Tuning a nanobody against a YgiT-type zinc finger protein

The target was a bacterial YgiT-type zinc finger domain-containing protein, possibly just one domain of it. The binding site combined strands, a helix and neighboring loops, and the binder was a 120-residue nanobody, numbered sequentially rather than by an antibody scheme. Every structure and binding effect here was computed, not measured.

Target sequence: MNCINCCLEEQFTIVVKNKVQFNNVPVKQCVNCEQKEFAMRDLLILEHYAKQGLEKEEVEFEDISVAYQNMSINELISYSPLQ

Starting nanobody, the first working design: QVQLQESGGGLVQAGGSLRLSCAASGSNFIILSAGWYRQAPGKEREFVAGITRDGSTNYADSVKGRFTISRDNDTVYLQMNSLKPEDTAVYYCAAFVLRLDDEIVLTEYWGQGTQVTVSS

A model of the two together, with the target as the first chain:
């Protein structure tokens, strides 16, 4: 669902259950319908980092985004299940 | 909550084809990556095929060229062609899912499995 003329840029915490917590992930949210939209690359980065098997870690999302800014999509999609 | 349900399994002769589906149900979620795994009797579960949210795919060597994974929003498909008796297994769908409730949570969900039997 696309929101028109009502989207606000926000930041949210995303929790990987019993593993890592990502602080300040950018989100576009409609103030009227509360629909949330994430950038595709951010979602790929979140998934890639979460699959590294780190436990109970709290990280600032921008630090990870900068660290992975030059990775190709092929490098980000190194496919494996969650541990 | 999100639930994954497989369908499309069954009995087929060697050389035949089957199409598996994995439907996700629930509210306020985004499926990131999803994949198919299989487990034959007495063996460990193995990766078969995976697809990321951007549509990129990956396959186990044993199924390359015969199986094709695809997705349509909340449904993931596995087209299985040129089936062999060795493909006989329970096939499981799994997905890495972002739940968008009050707390945004990223977690993995698994289906219950669907039996595929390939007769010689």
């Amino acid at each position: 669902m696309n929101c028109i003329n009502c989207c606000l840029e926000e930041q949210f915490t995303i929790v990987v259950k019993n593993k890592v917590q990502f602080n300040n992930v950018p989100v576009k949210q409609c103030v009227n319908c509360e629909q949330k939209e994430f950038a595709m690359r951010d979602l790929l980065i979140l998934e890639h980092y979460a699959k590294q098997g780190l436990e109970k870690e709290e990280v600032e999302f921008e630090d990870i985004s900068v660290a992975y800014q030059n990775m190709s999509i092929n490098e980000l999609i190194s496919y494996s299940p969650l541990q | 909550q999100v639930q994954l349900q497989e369908s499309g399994g069954g009995l087929v002769q060697a050389g035949g084809s089957l199409r598996l589906s994995c439907a996700a149900s629930g509210s306020n979620f985004i499926i990131l990556s999803a994949g198919w795994y299989r487990q034959a009797p007495g063996k460990e579960r193995e990766f078969v095929a995976g697809i990321t949210r951007d549509g990129s795919t990956n396959y186990a060597d044993s199924v390359k060229g015969r199986f094709t994974i695809s997705r349509d929003n909340d449904t993931v498909y596995l087209q299985m062609n040129s089936l062999k008796p060795e493909d006989t297994a329970v096939y499981y769908c799994a997905a890495f899912v972002l739940r968008l409730d009050d707390e945004i949570v990223l977690t993995e969900y698994w289906g219950q499995g669907t039996q595929v039997t390939v007769s010689s």

Design 1 evaluated L32D, G50R and L98I, and the prediction was strongly unfavorable. No reliable pose emerged. The binder's Leu32 had rested against target Leu43 and Glu47, and its Leu98 against Ile14 and Phe38. Aspartate beside Glu47 could be repelled, although arginine replacing Gly50 near target Tyr79 might also crowd the interface.

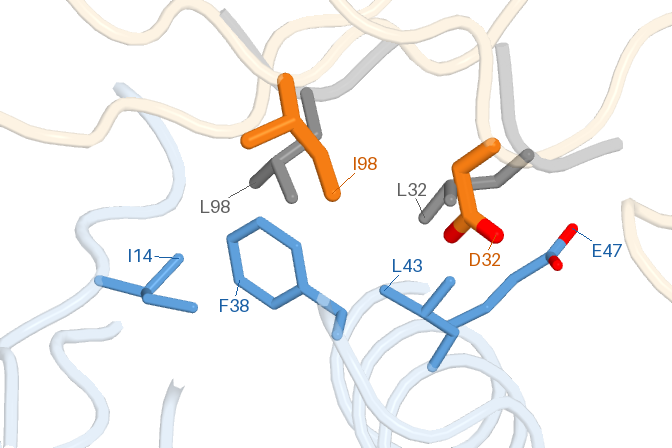
L32D and L98I with target Ile14, Phe38, Leu43 and Glu47; close-ups show old side chains gray, new ones orange and target residues blue. Each close-up shows one of several predicted models, with close polar atoms joined by dashes; the text follows the consensus of the predictions, so the two can differ.

Design 2, with S56A, V105H and E108K, showed a large predicted affinity loss. It could not be placed confidently. Binder Ser56 and Val105 had only grazed the target, whereas Glu108 had hydrogen-bonded to the backbone of target Leu82, making the charge reversal a reasonable suspect.

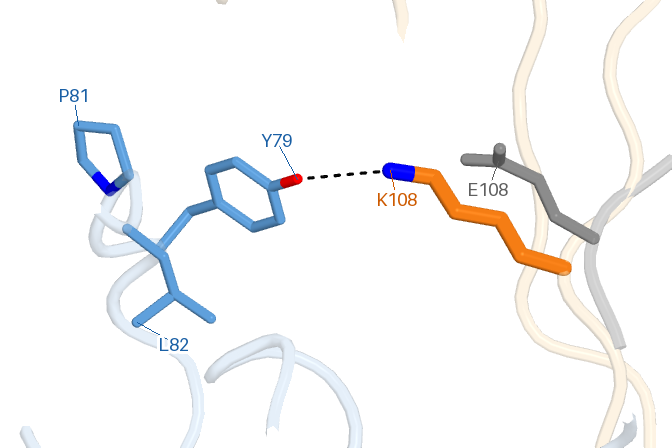
E108K with target Tyr79, Pro81 and Leu82.

With S33E, S56N and L106P, design 3's predicted affinity came out far behind the working design. Its pose was also uncertain. Ser33 in CDR1 had hydrogen-bonded to target Glu47 and Lys51, and Leu106 in CDR3 to the Val15 backbone. Glutamate could repel Glu47, while proline lacks the amide hydrogen used in strand pairing.

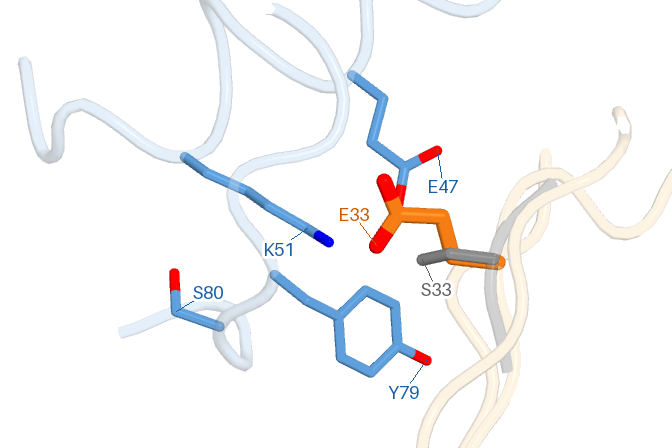
S33E, overlaid on the earlier pose, with target Glu47, Lys51, Tyr79 and Ser80.

For R53K and L100I in design 4, the computed call was unfavorable. Lys53 in CDR2 kept target Met40 and added Leu43. However, binder residue 100 traded Phe38 for Lys36, and Ile30 lost Phe38 too, suggesting that covering this aromatic ring mattered.

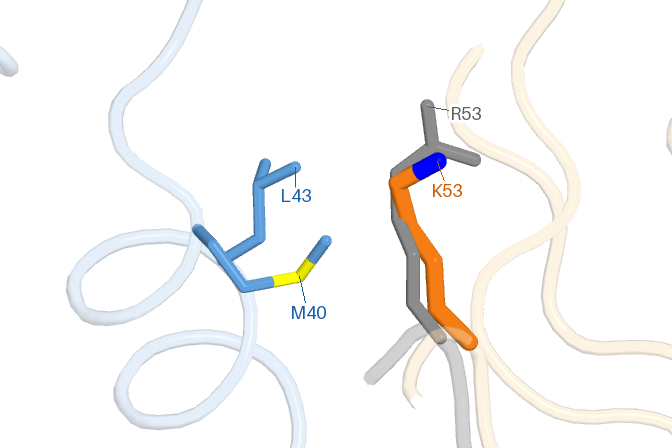
R53K with target Met40 and Leu43.

Design 5 combined G35A, I51R and F96L, for a predicted loss in affinity. In CDR3, Phe96 had spanned target Glu47, Ala50, Lys51 and Leu82; leucine kept only Glu47. Binder Ala35 reached Leu82, but Arg51 found no steady partner and Ser33 lost its bond to Lys51. Thinner contact with the helix may have contributed.

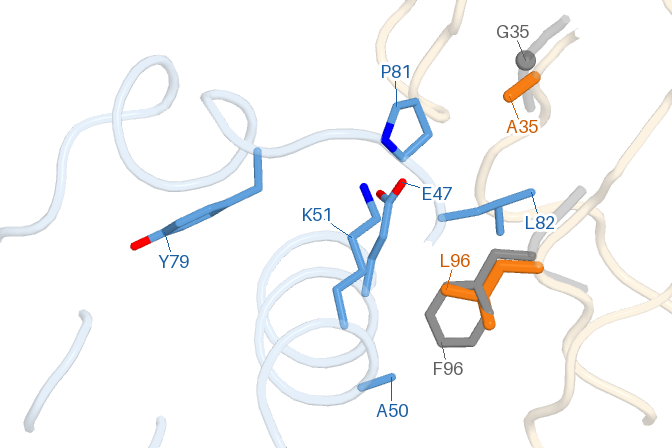
F96L and G35A with target Glu47, Ala50, Lys51 and Leu82.

The modelled affinity of design 6, carrying R53V, D54G and E108D, came out ahead. Binder Arg53 had contacted only Met40, while valine nestled against Met40, Leu43 and Leu44 and made a backbone hydrogen bond to Glu47. A compact hydrophobe, with glycine beside it, probably suited this greasy helix face. Asp108 let go of target Leu82, and Leu106 gained a backbone bond to Lys17. This became the working design.

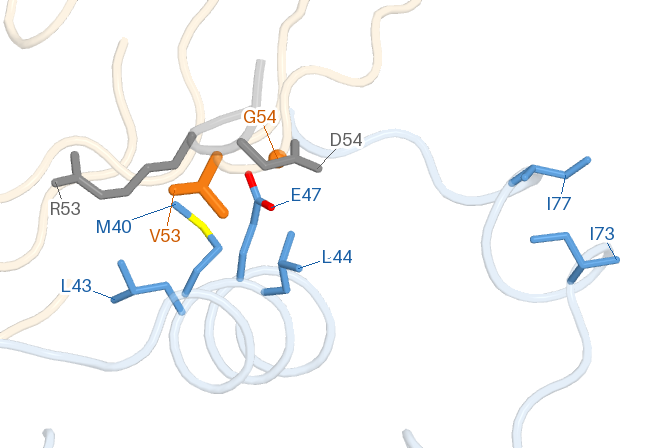
R53V and D54G with target Met40, Leu43, Leu44 and Glu47.

Design 7 tested I104L and T107D, both in CDR3, and the prediction was favorable. Leu104 preserved isoleucine's contacts with target Phe12, Ile14 and Lys36 and its backbone bond to Val15. Threonine had simply leaned on Lys17, whereas Asp107 added a salt bridge, the likelier source of the gain. Both mutations were kept.

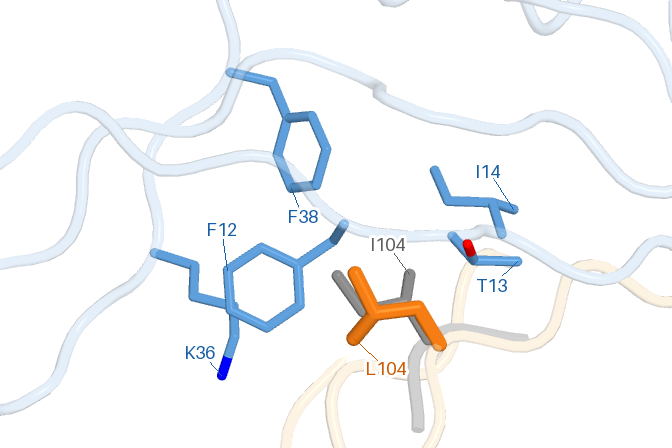
I104L with target Phe12, Ile14 and Lys36.

A34S, D101I and L104Y gave design 8 a computed drop in affinity. Binder Tyr104 retained leucine's contacts and added target Phe38, Ser34 still just brushed Leu82, and Ile101 lost a marginal contact with Lys36. These small differences did not explain the result.

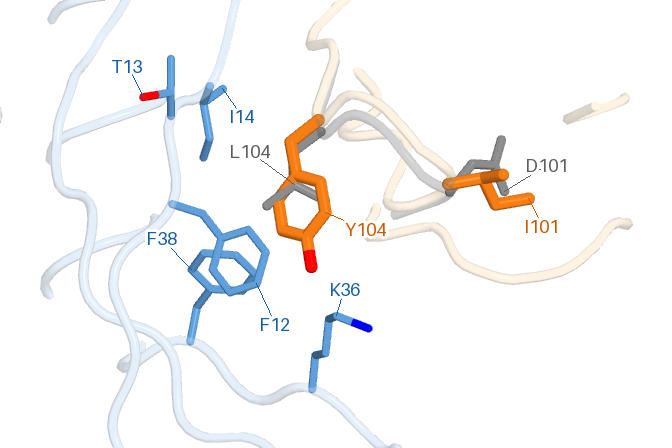
L104Y and D101I with target Phe12, Ile14, Lys36 and Phe38.

Design 9, with F96L, E103R and L106I, came out ahead in predicted affinity. Binder Ile106 kept its backbone bonds and extended its side-chain contacts from target Val16 to Ile14 and Ala50, plausibly filling the space between strand and helix better. Leu96 exchanged Ala50 and Lys51 for Glu47, Arg103 had no steady partner, and the Lys17 salt bridge passed from Asp107 to Asp108. F96L had also appeared in design 5, so its effect alone remained unclear. This became the working design.

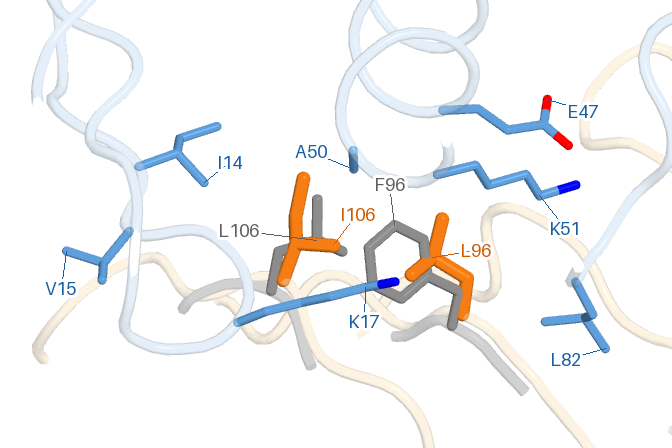
L106I and F96L with target Ile14, Glu47, Ala50 and Lys51.

The computed verdict on L32N, A95L and I106M in design 10 was strongly unfavorable. Binder Asn32 replaced leucine's packing with a hydrogen bond to the target Leu43 backbone, Met106 lost Ile14 and Ala50, and Leu95 made no lasting contact. Losing hydrophobic packing in both places probably hurt.

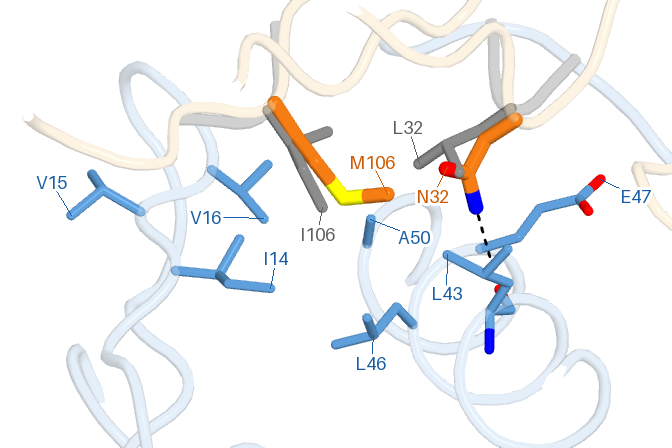
I106M and L32N with target Ile14, Leu43, Glu47 and Ala50.

Design 11, with L32F and L104P, registered a predicted affinity loss. Binder Phe32 added target Leu46 to its contacts, while Pro104 kept the Val15 backbone bond but lost Lys36. Leu96 also slipped off Glu47, so the larger ring may have shifted the fit along the helix.

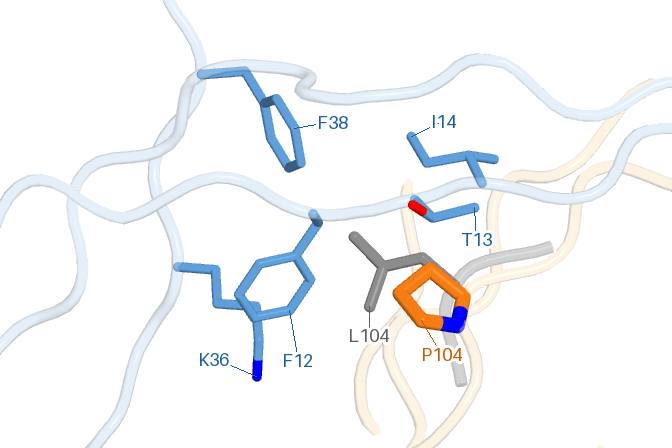
L104P with target Phe12, Ile14 and Lys36.

With L32T, G54R and L104F, design 12 fell behind the working design in modelled affinity. Binder Thr32 lost target Leu43, and Thr52 and Leu96 lost Glu47. Arg54 reached Leu44 and Phe104 reached Phe38, but these additions apparently did not compensate.

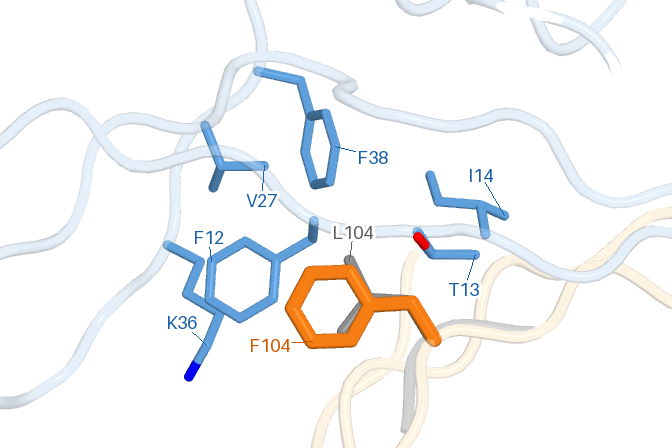
L104F with target Phe12, Ile14, Lys36 and Phe38.

Design 13 evaluated S33A, L98M and I106F, and the prediction was strongly unfavorable. No dependable pose was found. Binder Ser33 had touched target Glu47, while Leu98 and Ile106 had shared Ile14. Phenylalanine may have been too bulky between strand and helix, though nothing isolated it.

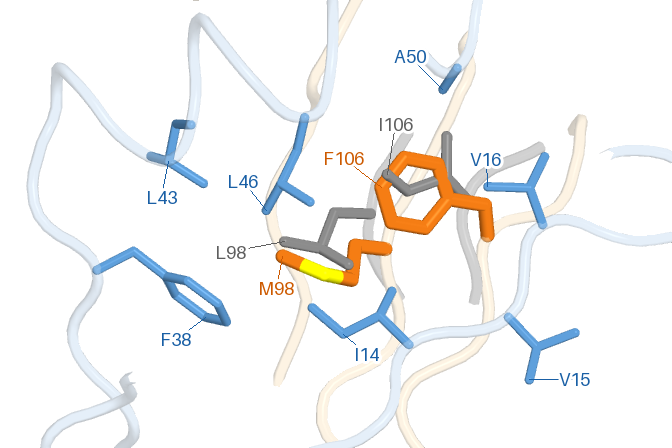
I106F and L98M with target Ile14, Val16, Phe38 and Ala50.

L32D, A94G and L96V brought design 14 a large predicted loss in affinity. Its placement was unresolved, as with the earlier L32D variant. Binder Leu32 and Leu96 had both lain against target Glu47, so an acid at one and a shorter side chain at the other could have undermined that patch.

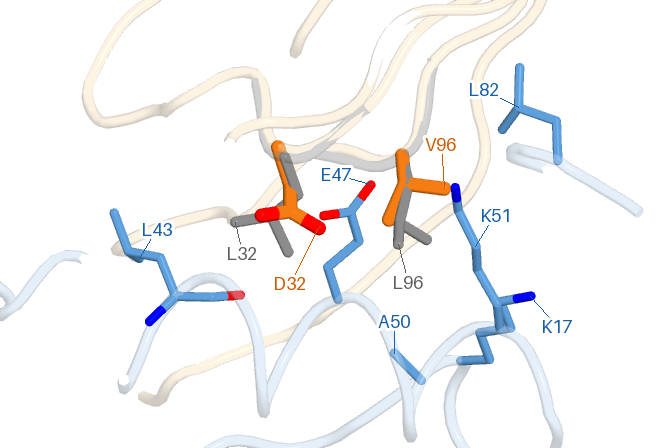
L96V and L32D, overlaid on the earlier pose, with target Leu43, Glu47 and Ala50.

Design 15, carrying L96A, L104F and D107W, came out far behind in computed affinity. Binder Ala96 no longer reached target Glu47, and Trp107 settled against Lys17 while Asp108 lost its salt bridge there. Those losses probably outweighed Phe104's added contact with Phe38.

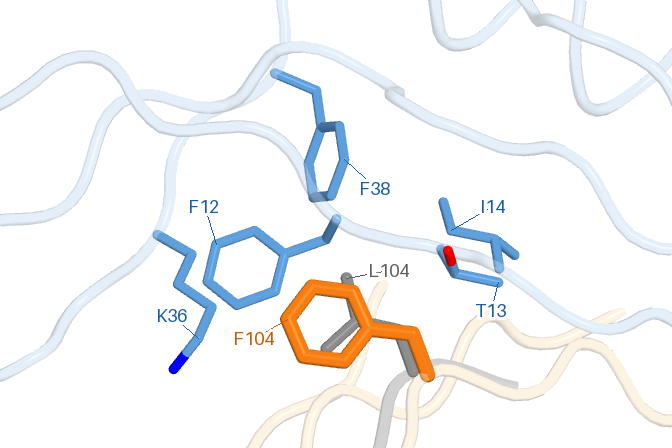
L104F with target Phe12, Ile14, Lys36 and Phe38.

For V53D, A94I and L104Y in design 16, the predicted call was unfavorable. Binder Asp53 kept only target Met40, giving up Leu43, Leu44 and the bond to Glu47, as might be expected of an acid on a hydrophobic face. Ile94 and Tyr104 made much the same contacts as before, but Asp108's salt bridge disappeared.

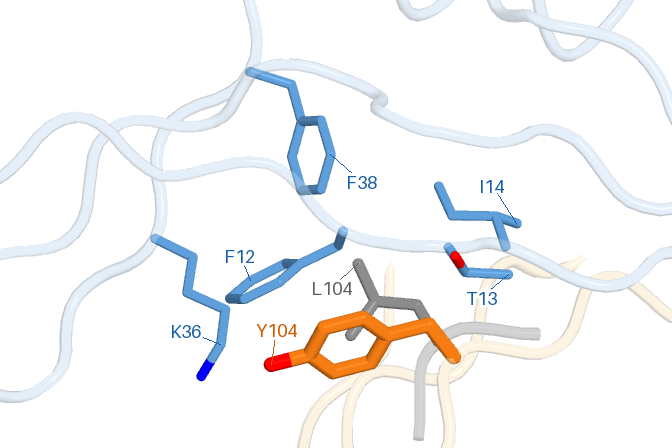
L104Y with target Phe12, Ile14, Lys36 and Phe38.

Design 9 was the best overall, with a confidently modelled interface and far better predicted binding than the start. It carried R53V, D54G, F96L, E103R, I104L, L106I, T107D and E108D.

Final nanobody: QVQLQESGGGLVQAGGSLRLSCAASGSNFIILSAGWYRQAPGKEREFVAGITVGGSTNYADSVKGRFTISRDNDTVYLQMNSLKPEDTAVYYCAALVLRLDDRLVIDDYWGQGTQVTVSS

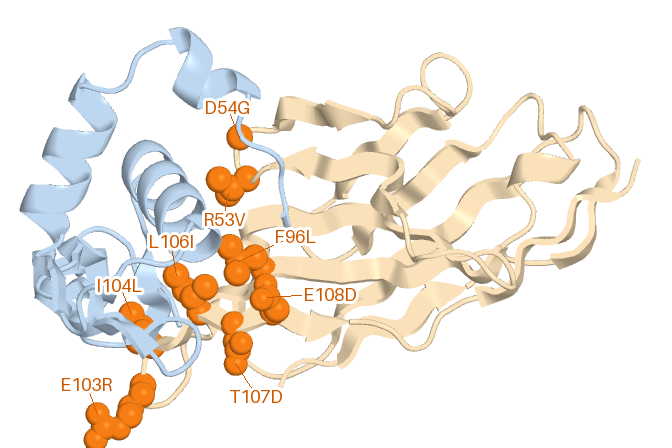
The final complex, with the target pale blue, the binder pale orange and side chains differing from the start as orange spheres.

For this target, the predictions favored medium-sized aliphatic side chains around a paired strand. On the helix, that meant binder Leu32 against Leu43 and Glu47, Val53 against Met40, Leu43 and Leu44, and Leu96 and a small Ser33 beside Glu47. Binder Ile30, Leu98 and Leu100 covered target Phe38. Leu104 and Ile106 packed around target Ile14 while their backbones paired with Val15 and, for Ile106, Lys17. An aspartate at 107 or 108 complemented Lys17, and framework Tyr37 held target Leu82.

The predictions disfavored designs with polar residues at binder position 32, acids at 33 or 53, side chains smaller than leucine at 96, rings at 104, or proline, methionine or phenylalanine at 106. Since mutations always came in groups, each of these preferences remains an inference.